# Reading the interface between a minibinder and an NAD(P)-binding domain

The target is an NAD(P)-binding domain-containing protein from Haloarchaeobius salinus: MRIGIIGGAGHVGLPMGLVLADAGFSVTLIDTDEERLRTVENGEMPFSEPGGESLLESALNAGRLDTTTDAAVTADCDVVFIVIGTPIDEHHNPQMDVLLGVVDEVVDHIEEDTLLVFRSTIYPGTTNIVCDRLEDAGHEVGEDVYVT

The starting design is a 64-residue minibinder: GPPILIVEIPDEPPDDGDVEAFLESLQRDLERVIEENPDDPSLPLARRFLELLKKALELYRRRR

Here is the predicted structure of the unmutated complex.
């Protein structure tokens, strides 16, 4: 089962990706932070995470962990996570334009028969926006559950 | 083909960076989606993922 993680070099995405890779998923970490992706590719954790270095080494040795900056790989995934941290400015306001840019890029590549999972701490109403963008792109969105 | 299935995971404080809590929330949400929508054509993928997700959580708990 092929997993794509948008925000995959972040504090949520990377530990999750390592756990999923250890369980046998084929995981691709998708992130714009090329320096963090390079650190991960070299077998090093870019931040402190208990047990993370061992999981990372195992995932790389097993060939279950890949990295990229290109969201086009989501076209080949069975499950796609959007787990980017809430981008905030110095006044703790969410940066919705960053989120929408990510959503649009995923919408351009994601295919039907895909599970899309995202974290609700991103701007309120994000699920409705994602559904609207997918429908505007011509995708069928199932009778999805909005979990609040 | 089957439509895109969307699941939103609520973020619970102080769980920023807490992978176990995130995956446990996802497990509960998938279980509810499957129970509430038994005829949804996207459920085979969700069931297969849920089964593997439970295994992933079990392995993670053992490494702690």
């Amino acid at each position: 089962m092929r997993i794509g993680i948008i925000g995959g070099a972040g504090h949520v995405g990377l530990p999750m990706g390592l756990v999923l890779a250890d369980a046998g998923f084929s995981v691709t970490l998708i992130d714009t932070d090329e320096e963090r992706l390079r650190t991960v590719e070299n077998g090093e954790m870019p931040f402190s995470e208990p047990g993370g270095e061992s999981l990372l080494e195992s995932a790389l040795n097993a060939g279950r962990l890949d990295t990229t900056t290109d969201a086009a790989v989501t076209a080949d995934c069975d499950v796609v996570f959007i787990v980017i941290g809430t981008p905030i400015d110095e006044h703790h306001n969410p940066q919705m334009d960053v989120l929408l840019g990510v959503v649009d890029e995923v919408v351009d590549h994601i295919e039907e028969d895909t599970l899309l999972v995202f974290r609700s701490t991103i701007y309120p109403g994000t699920t409705n926006i994602v559904c609207d963008r997918l429908e505007d792109a011509g995708h069928e969105v199932g009778e999805d559950v909005y979990v609040t | 083909g089957p439509p895109i299935l969307i699941v939103e995971i609520p973020d619970e404080p102080p769980d920023d960076g807490d992978v176990e809590a995130f995956l446990e929330s996802l497990q509960r949400d998938l279980e509810r989606v499957i129970e509430e929508n038994p005829d949804d054509p996207s459920l085979p993928l969700a069931r297969r993922f849920l089964e593997l997700l439970k295994k992933a959580l079990e392995l993670y708990r053992r490494r702690r």

The site spans several target strands and a neighboring helix. The binder's strand pairs through backbone hydrogen bonds with the target segment from T114 to S120. Its first helix rests against target M16, V19 and F81, while its second covers the nonpolar surface around target M1 and F25 and reaches target D22.

Every structure here, and every verdict on binding, is computed rather than measured. Each candidate is built from, and compared with, the best design so far, called the parent.

## The strand and its flanking helices

Q: How do P3->N, L5->K, V19->F and R63->K together affect predicted affinity?

A: Predicted affinity falls sharply, and the parent stays. In the parent, binder P3 lies against target V141, binder L5 against target L115, and binder V19 against target P15, M16 and V19, while binder R63 forms a salt bridge with target D22. The candidate cannot be placed reliably. Charge or extra bulk at nonpolar contacts may be responsible, but no edit can be singled out.

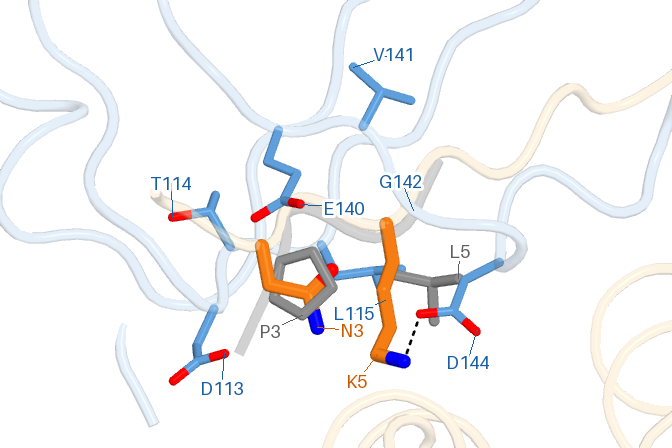
P3->N and L5->K near target T114, L115 and V141, with old side chains gray, new ones orange and target residues blue. These views use one predicted model apiece and draw its polar contacts as dashes; some don't hold up in repeat predictions, and the text doesn't count them.

Q: Do E8->K, D40->K, L45->Y and L52->K give the target a stronger partner?

A: No, a far weaker one is predicted, and the edits are dropped. Binder K8 loses the hydrogen bond to target T127, and binder K52 puts a charge beside nonpolar target M1 and F25. Binder K40 gains a salt bridge with target E143, and binder Y45 hydrogen-bonds to the backbone of target D78 and D113. New polar contacts, it seems, need not offset changes elsewhere.

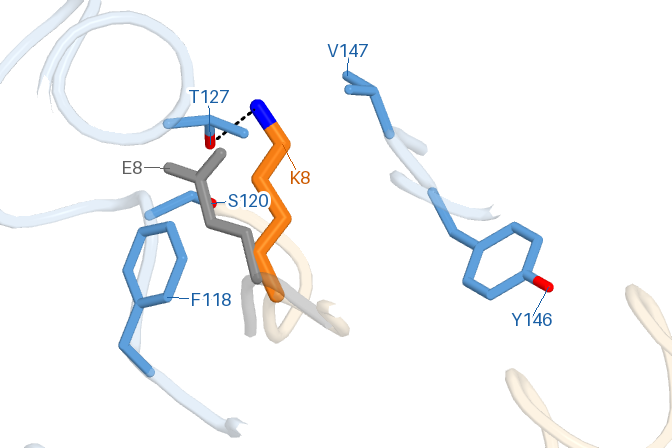
E8->K near target F118, S120, T127 and V147.

Q: Do V33->Y and A56->L make the association less stable?

A: Yes, the modelled association is much less stable, so neither is kept. Binder V33 has no persistent target contact, and binder A56 only grazes target V19, L20, A23 and F25. Both edits add bulk and might disturb helix packing, but there is no dependable model of the complex to confirm it.

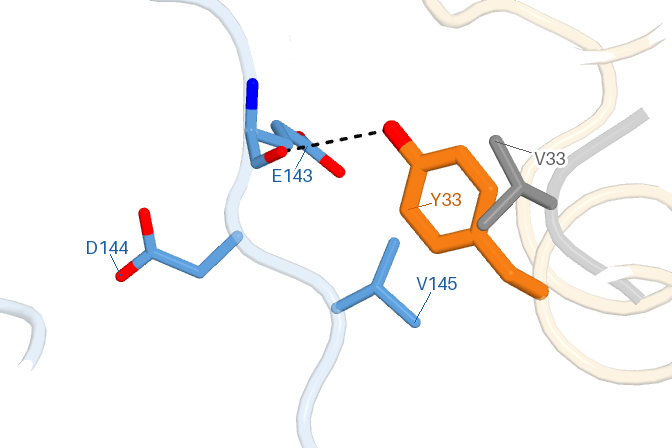
V33->Y near target E143, D144 and V145.

## The loop after the strand

Q: Would you expect P13->E to loosen the binder's hold?

A: No, the predicted hold is essentially unchanged, and the parent stays. Neither side chain engages the target steadily, and losing the contact between binder D11 and target T121 appears to cost little.

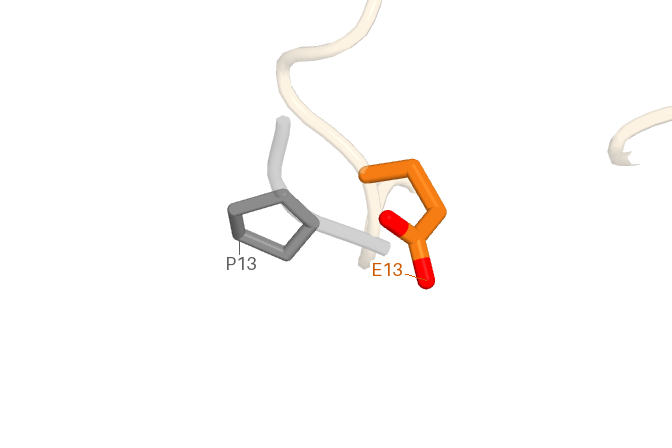
P13->E, with no target residue close enough to draw.

Q: Does D11->L compromise binding?

A: No, computed binding is about the same, and the edit is not adopted. Binder D11 forms a salt bridge with target R119; leucine instead lies against target R119, S120 and T121. Either the bridge contributes little or the new packing compensates.

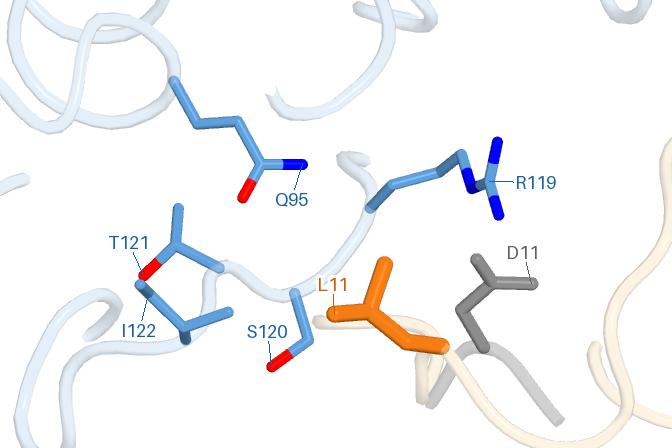
D11->L near target R119, S120 and T121.

## The helix faces

Q: What does F49->Y do to affinity?

A: Predicted affinity drops steeply, so phenylalanine stays. Binder F49 nestles among target M1, I3, F25, V79, F81 and L115, whereas tyrosine yields no trustworthy bound arrangement. The only addition is a hydroxyl, which probably lacks room or a hydrogen-bond partner in this hydrophobic pocket.

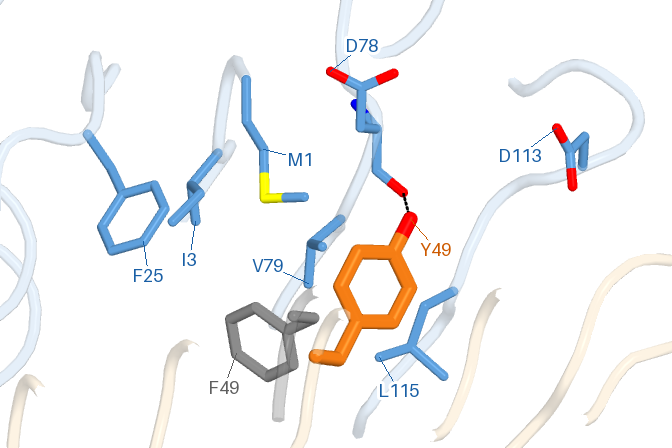
F49->Y near target M1, I3, F25, V79 and L115.

Q: Could you check whether R32->K gives the target a stronger partner?

A: It gives an equivalent one in the prediction, and the parent stays. Neither residue holds a steady target contact, and the positive charge is preserved. Small shifts elsewhere, including binder N37 meeting target Y146, bring no net benefit.

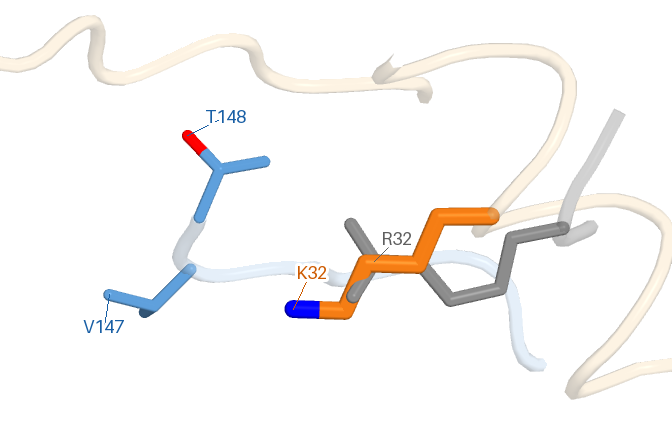
R32->K near target V147 and T148.

Q: Does D29->L make the association less stable?

A: No, it is predicted to become more stable, and this candidate becomes the parent. Binder D29 has no lasting target contact, and leucine only brushes target Y146 and T148. Nearby, however, binder L5 gains contact with target Y146, binder I6 forms a backbone hydrogen bond with it, and binder V7 meets target L115. Replacing a charge with a nonpolar side chain may help this target segment settle against the binder's strand.

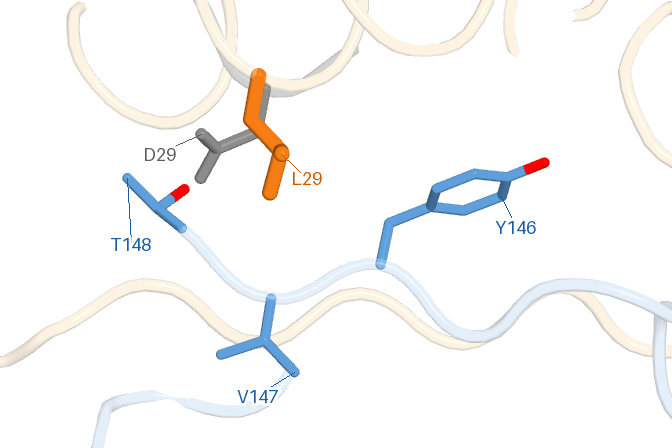
D29->L near target Y146, V147 and T148.

## The paired strand and its surroundings

Q: Would you expect L5->I with L59->S to loosen the hold?

A: Yes, the modelled hold loosens, and the parent stays. Binder I5 keeps the backbone pairing with target T114 and L116, but it and its strand neighbors lose contacts with target Y146. Binder S59 gives up leucine's contacts with target D22 and A23. Either loss could matter.

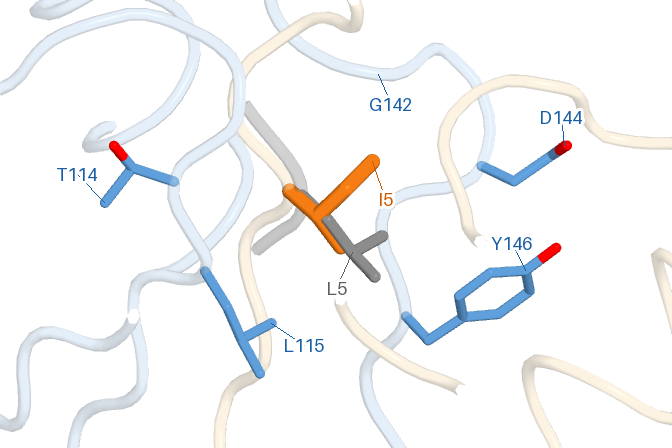
L5->I near target T114, L115 and Y146.

Q: Do G1->S and I6->V compromise binding?

A: They don't; they strengthen predicted binding, and both enter the parent. Binder position 1 still only skims target E112 and E140. Binder V6 stays against target L116, F118 and C131 but loses target V141, V145 and the backbone bond to Y146. Elsewhere, binder E8 gains a hydrogen bond to target S120 and binder F22 reaches target V83. This mixed exchange does not clearly explain the gain.

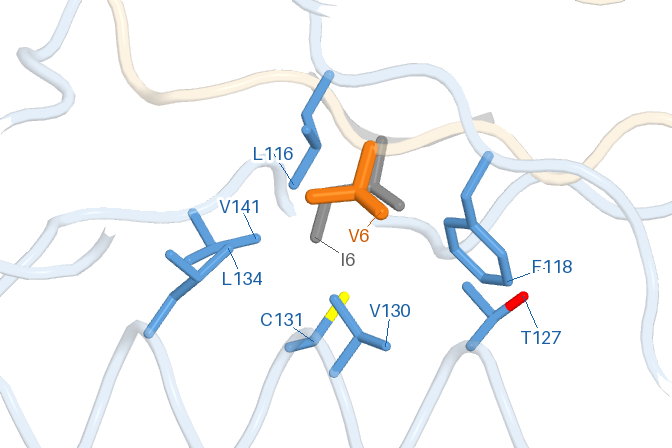
I6->V near target L116, F118 and C131.

Q: How does L5->V affect affinity?

A: It has no discernible effect on computed affinity, so leucine stays. Valine preserves the backbone bonds to target T114 and L116 and the contact with target L115, and also meets target Y146. A smaller aliphatic side chain seems sufficient here.

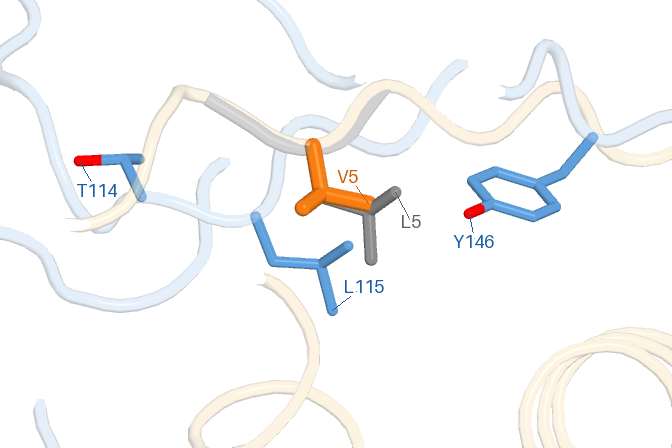
L5->V near target T114, L115 and Y146.

Q: Do L5->I, I9->V, F22->P and L45->F make a stronger partner?

A: No, the predicted partner is far weaker and is set aside. In the parent, binder L5 and I9 pair with the target backbone, binder L45 touches target D78, T114 and L115, and binder F22 lies against target M16, F81, V83 and R119. No convincing complex emerges for the candidate. Proline is a natural suspect, since it removes an aromatic ring and disrupts helices, but it is not tested alone.

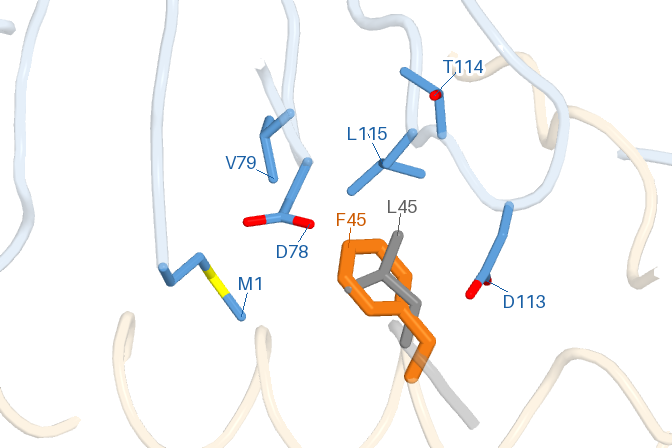
L45->F near target D78, T114 and L115.

Q: Do R32->Y and A56->M destabilize the association?

A: Yes, its computed stability falls, and the parent stays. Binder Y32 loses arginine's faint contact with target V147 and T148. Binder M56 presses against target V19, L20 and A23, which alanine only grazes, yet binder F49 loses target I3 and F81. Filling one space may lever the helix away from another.

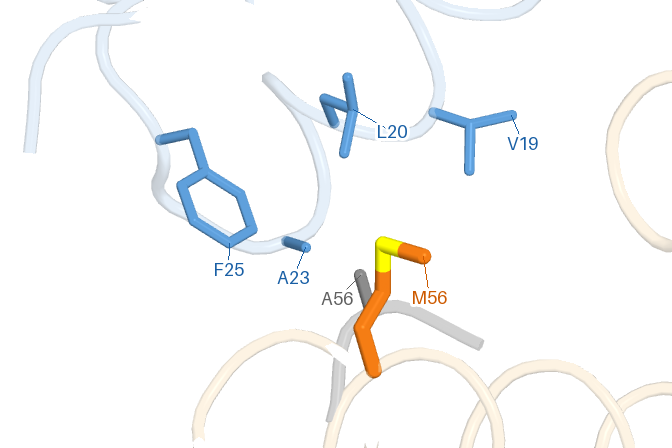
A56->M near target V19, L20, A23 and F25.

Q: Would you expect I4->S with V6->I to loosen the hold?

A: Yes, the predicted hold loosens greatly, and the pair is rejected. Binder I4 rests on target E111, L134 and H139 and pairs with the backbone of target E140 and G142; serine trades all this for a hydrogen bond to the backbone of target T114. Binder I6 still finds nonpolar partners, including target F118 and L134. Position 4 therefore looks the likelier cause, though this is an inference.

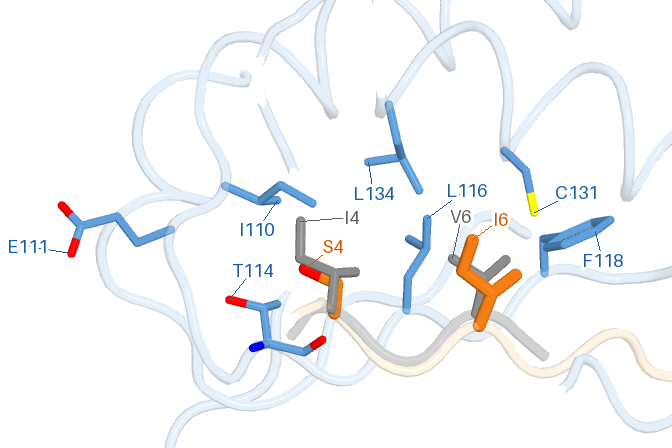
I4->S and V6->I near target T114, F118 and L134.

## Where the helices meet the sheet

Q: Does L30->Q compromise binding?

A: Yes, predicted binding is severely compromised, so leucine stays. Binder L30 has no steady target contact, and glutamine scarcely reaches target L115. Yet binder F22 loses target F81 and V83, and binder L45 loses target D78. The leucine probably supports the binder's own core, positioning the residues that do touch the target.

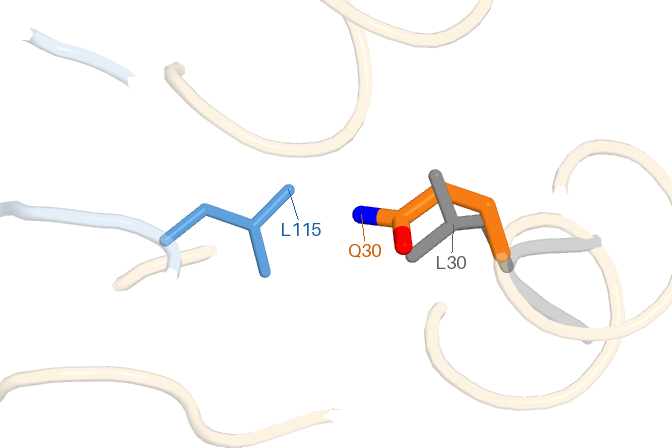
L30->Q near target L115.

Q: What is the effect of P3->I, V6->I, S42->R and L59->R on affinity?

A: Predicted affinity increases, and all four edits pass into the parent. The strand's pairing shifts by two residues: binder position 3 leaves target E140 to G142, pairs with target L116 and lies against target L115 and Y146. Binder I6 keeps target F118 and adds backbone bonds to target Y146 and T148. Unlike proline, isoleucine has a backbone NH to donate, which may favor the shift.

Binder R42 forms a salt bridge with target D144, where serine hardly reaches the target. Binder R59 exchanges leucine's contact with target A23 for a salt bridge with target D22. The credit belongs to the edits as a group.

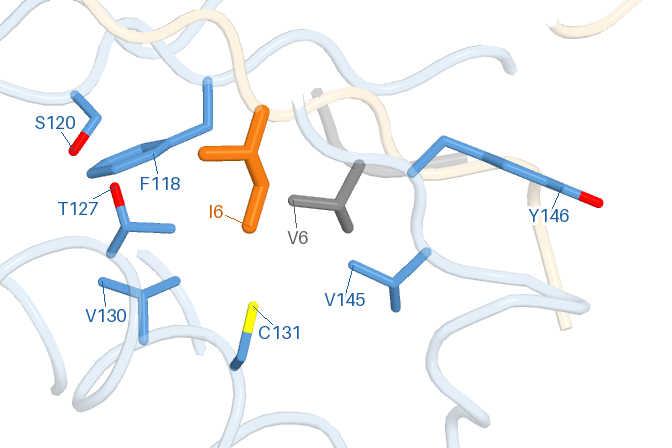
V6->I near target F118, V145 and Y146, with the old binder laid onto the new pose.

Q: Can you tell whether L29->F gives the target a stronger partner?

A: It gives a weaker one in the prediction, and leucine stays. Both side chains lie against target Y146, V147 and T148. The strand's contacts rearrange, however: binder I3 gains a backbone bond to target T114, while binder S1 and E8 lose hydrogen bonds to target H139 and T148, respectively. The larger ring may nudge the paired strands out of place.

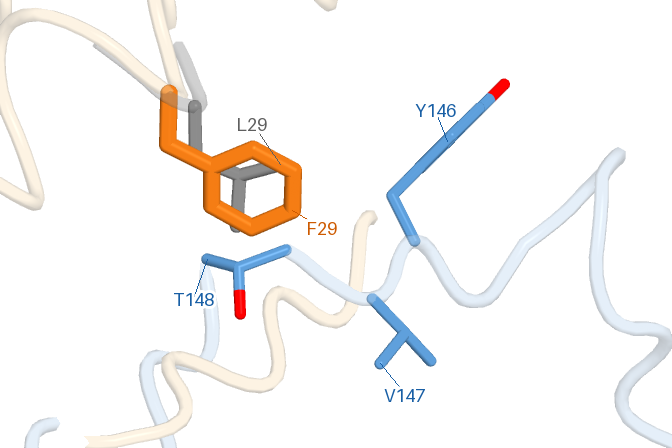
L29->F near target Y146, V147 and T148.

## The whole interface

The best design overall is: SPIILIVEIPDEPPDDGDVEAFLESLQRLLERVIEENPDDPRLPLARRFLELLKKALERYRRRR

It carries G1->S, P3->I, D29->L, S42->R and L59->R, with position 6 back at isoleucine. It is predicted to bind far better than the starting design, and its interface is modelled with confidence.

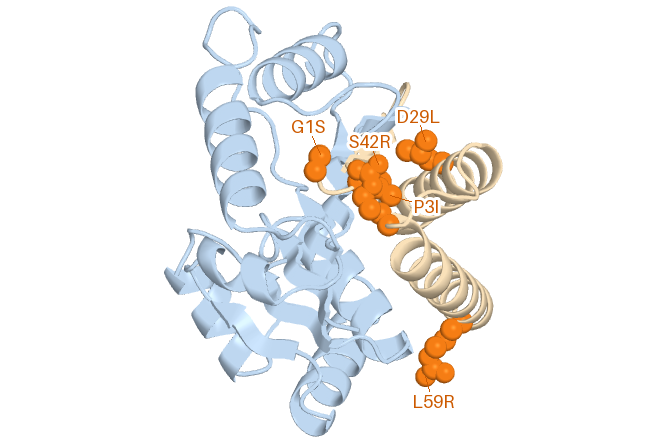
The final complex, with the target pale blue, the binder pale orange and side chains that differ from the start as orange spheres.

The predictions favor a binder strand that pairs on both sides, with target L116 to S120 and target D144 to T148, and carries aliphatic side chains at binder positions 3 to 7. On the first helix, binder F22 and L26 cover the surface around target F81. Binder position 29, beside target Y146, does better with leucine than with aspartate or phenylalanine. On the second helix, binder F49 fills the pocket around target F25, V79 and L115. At the rim, arginines at binder positions 42, 59 and 63 complement target D144 and D22, though their individual value is untested.

The predictions disfavor a hydroxyl on binder F49 and glutamine in place of binder L30. Less certainly, because the edits come in groups, they argue against polar residues at binder positions 4 and 5, proline within the first helix, and extra bulk at binder position 56.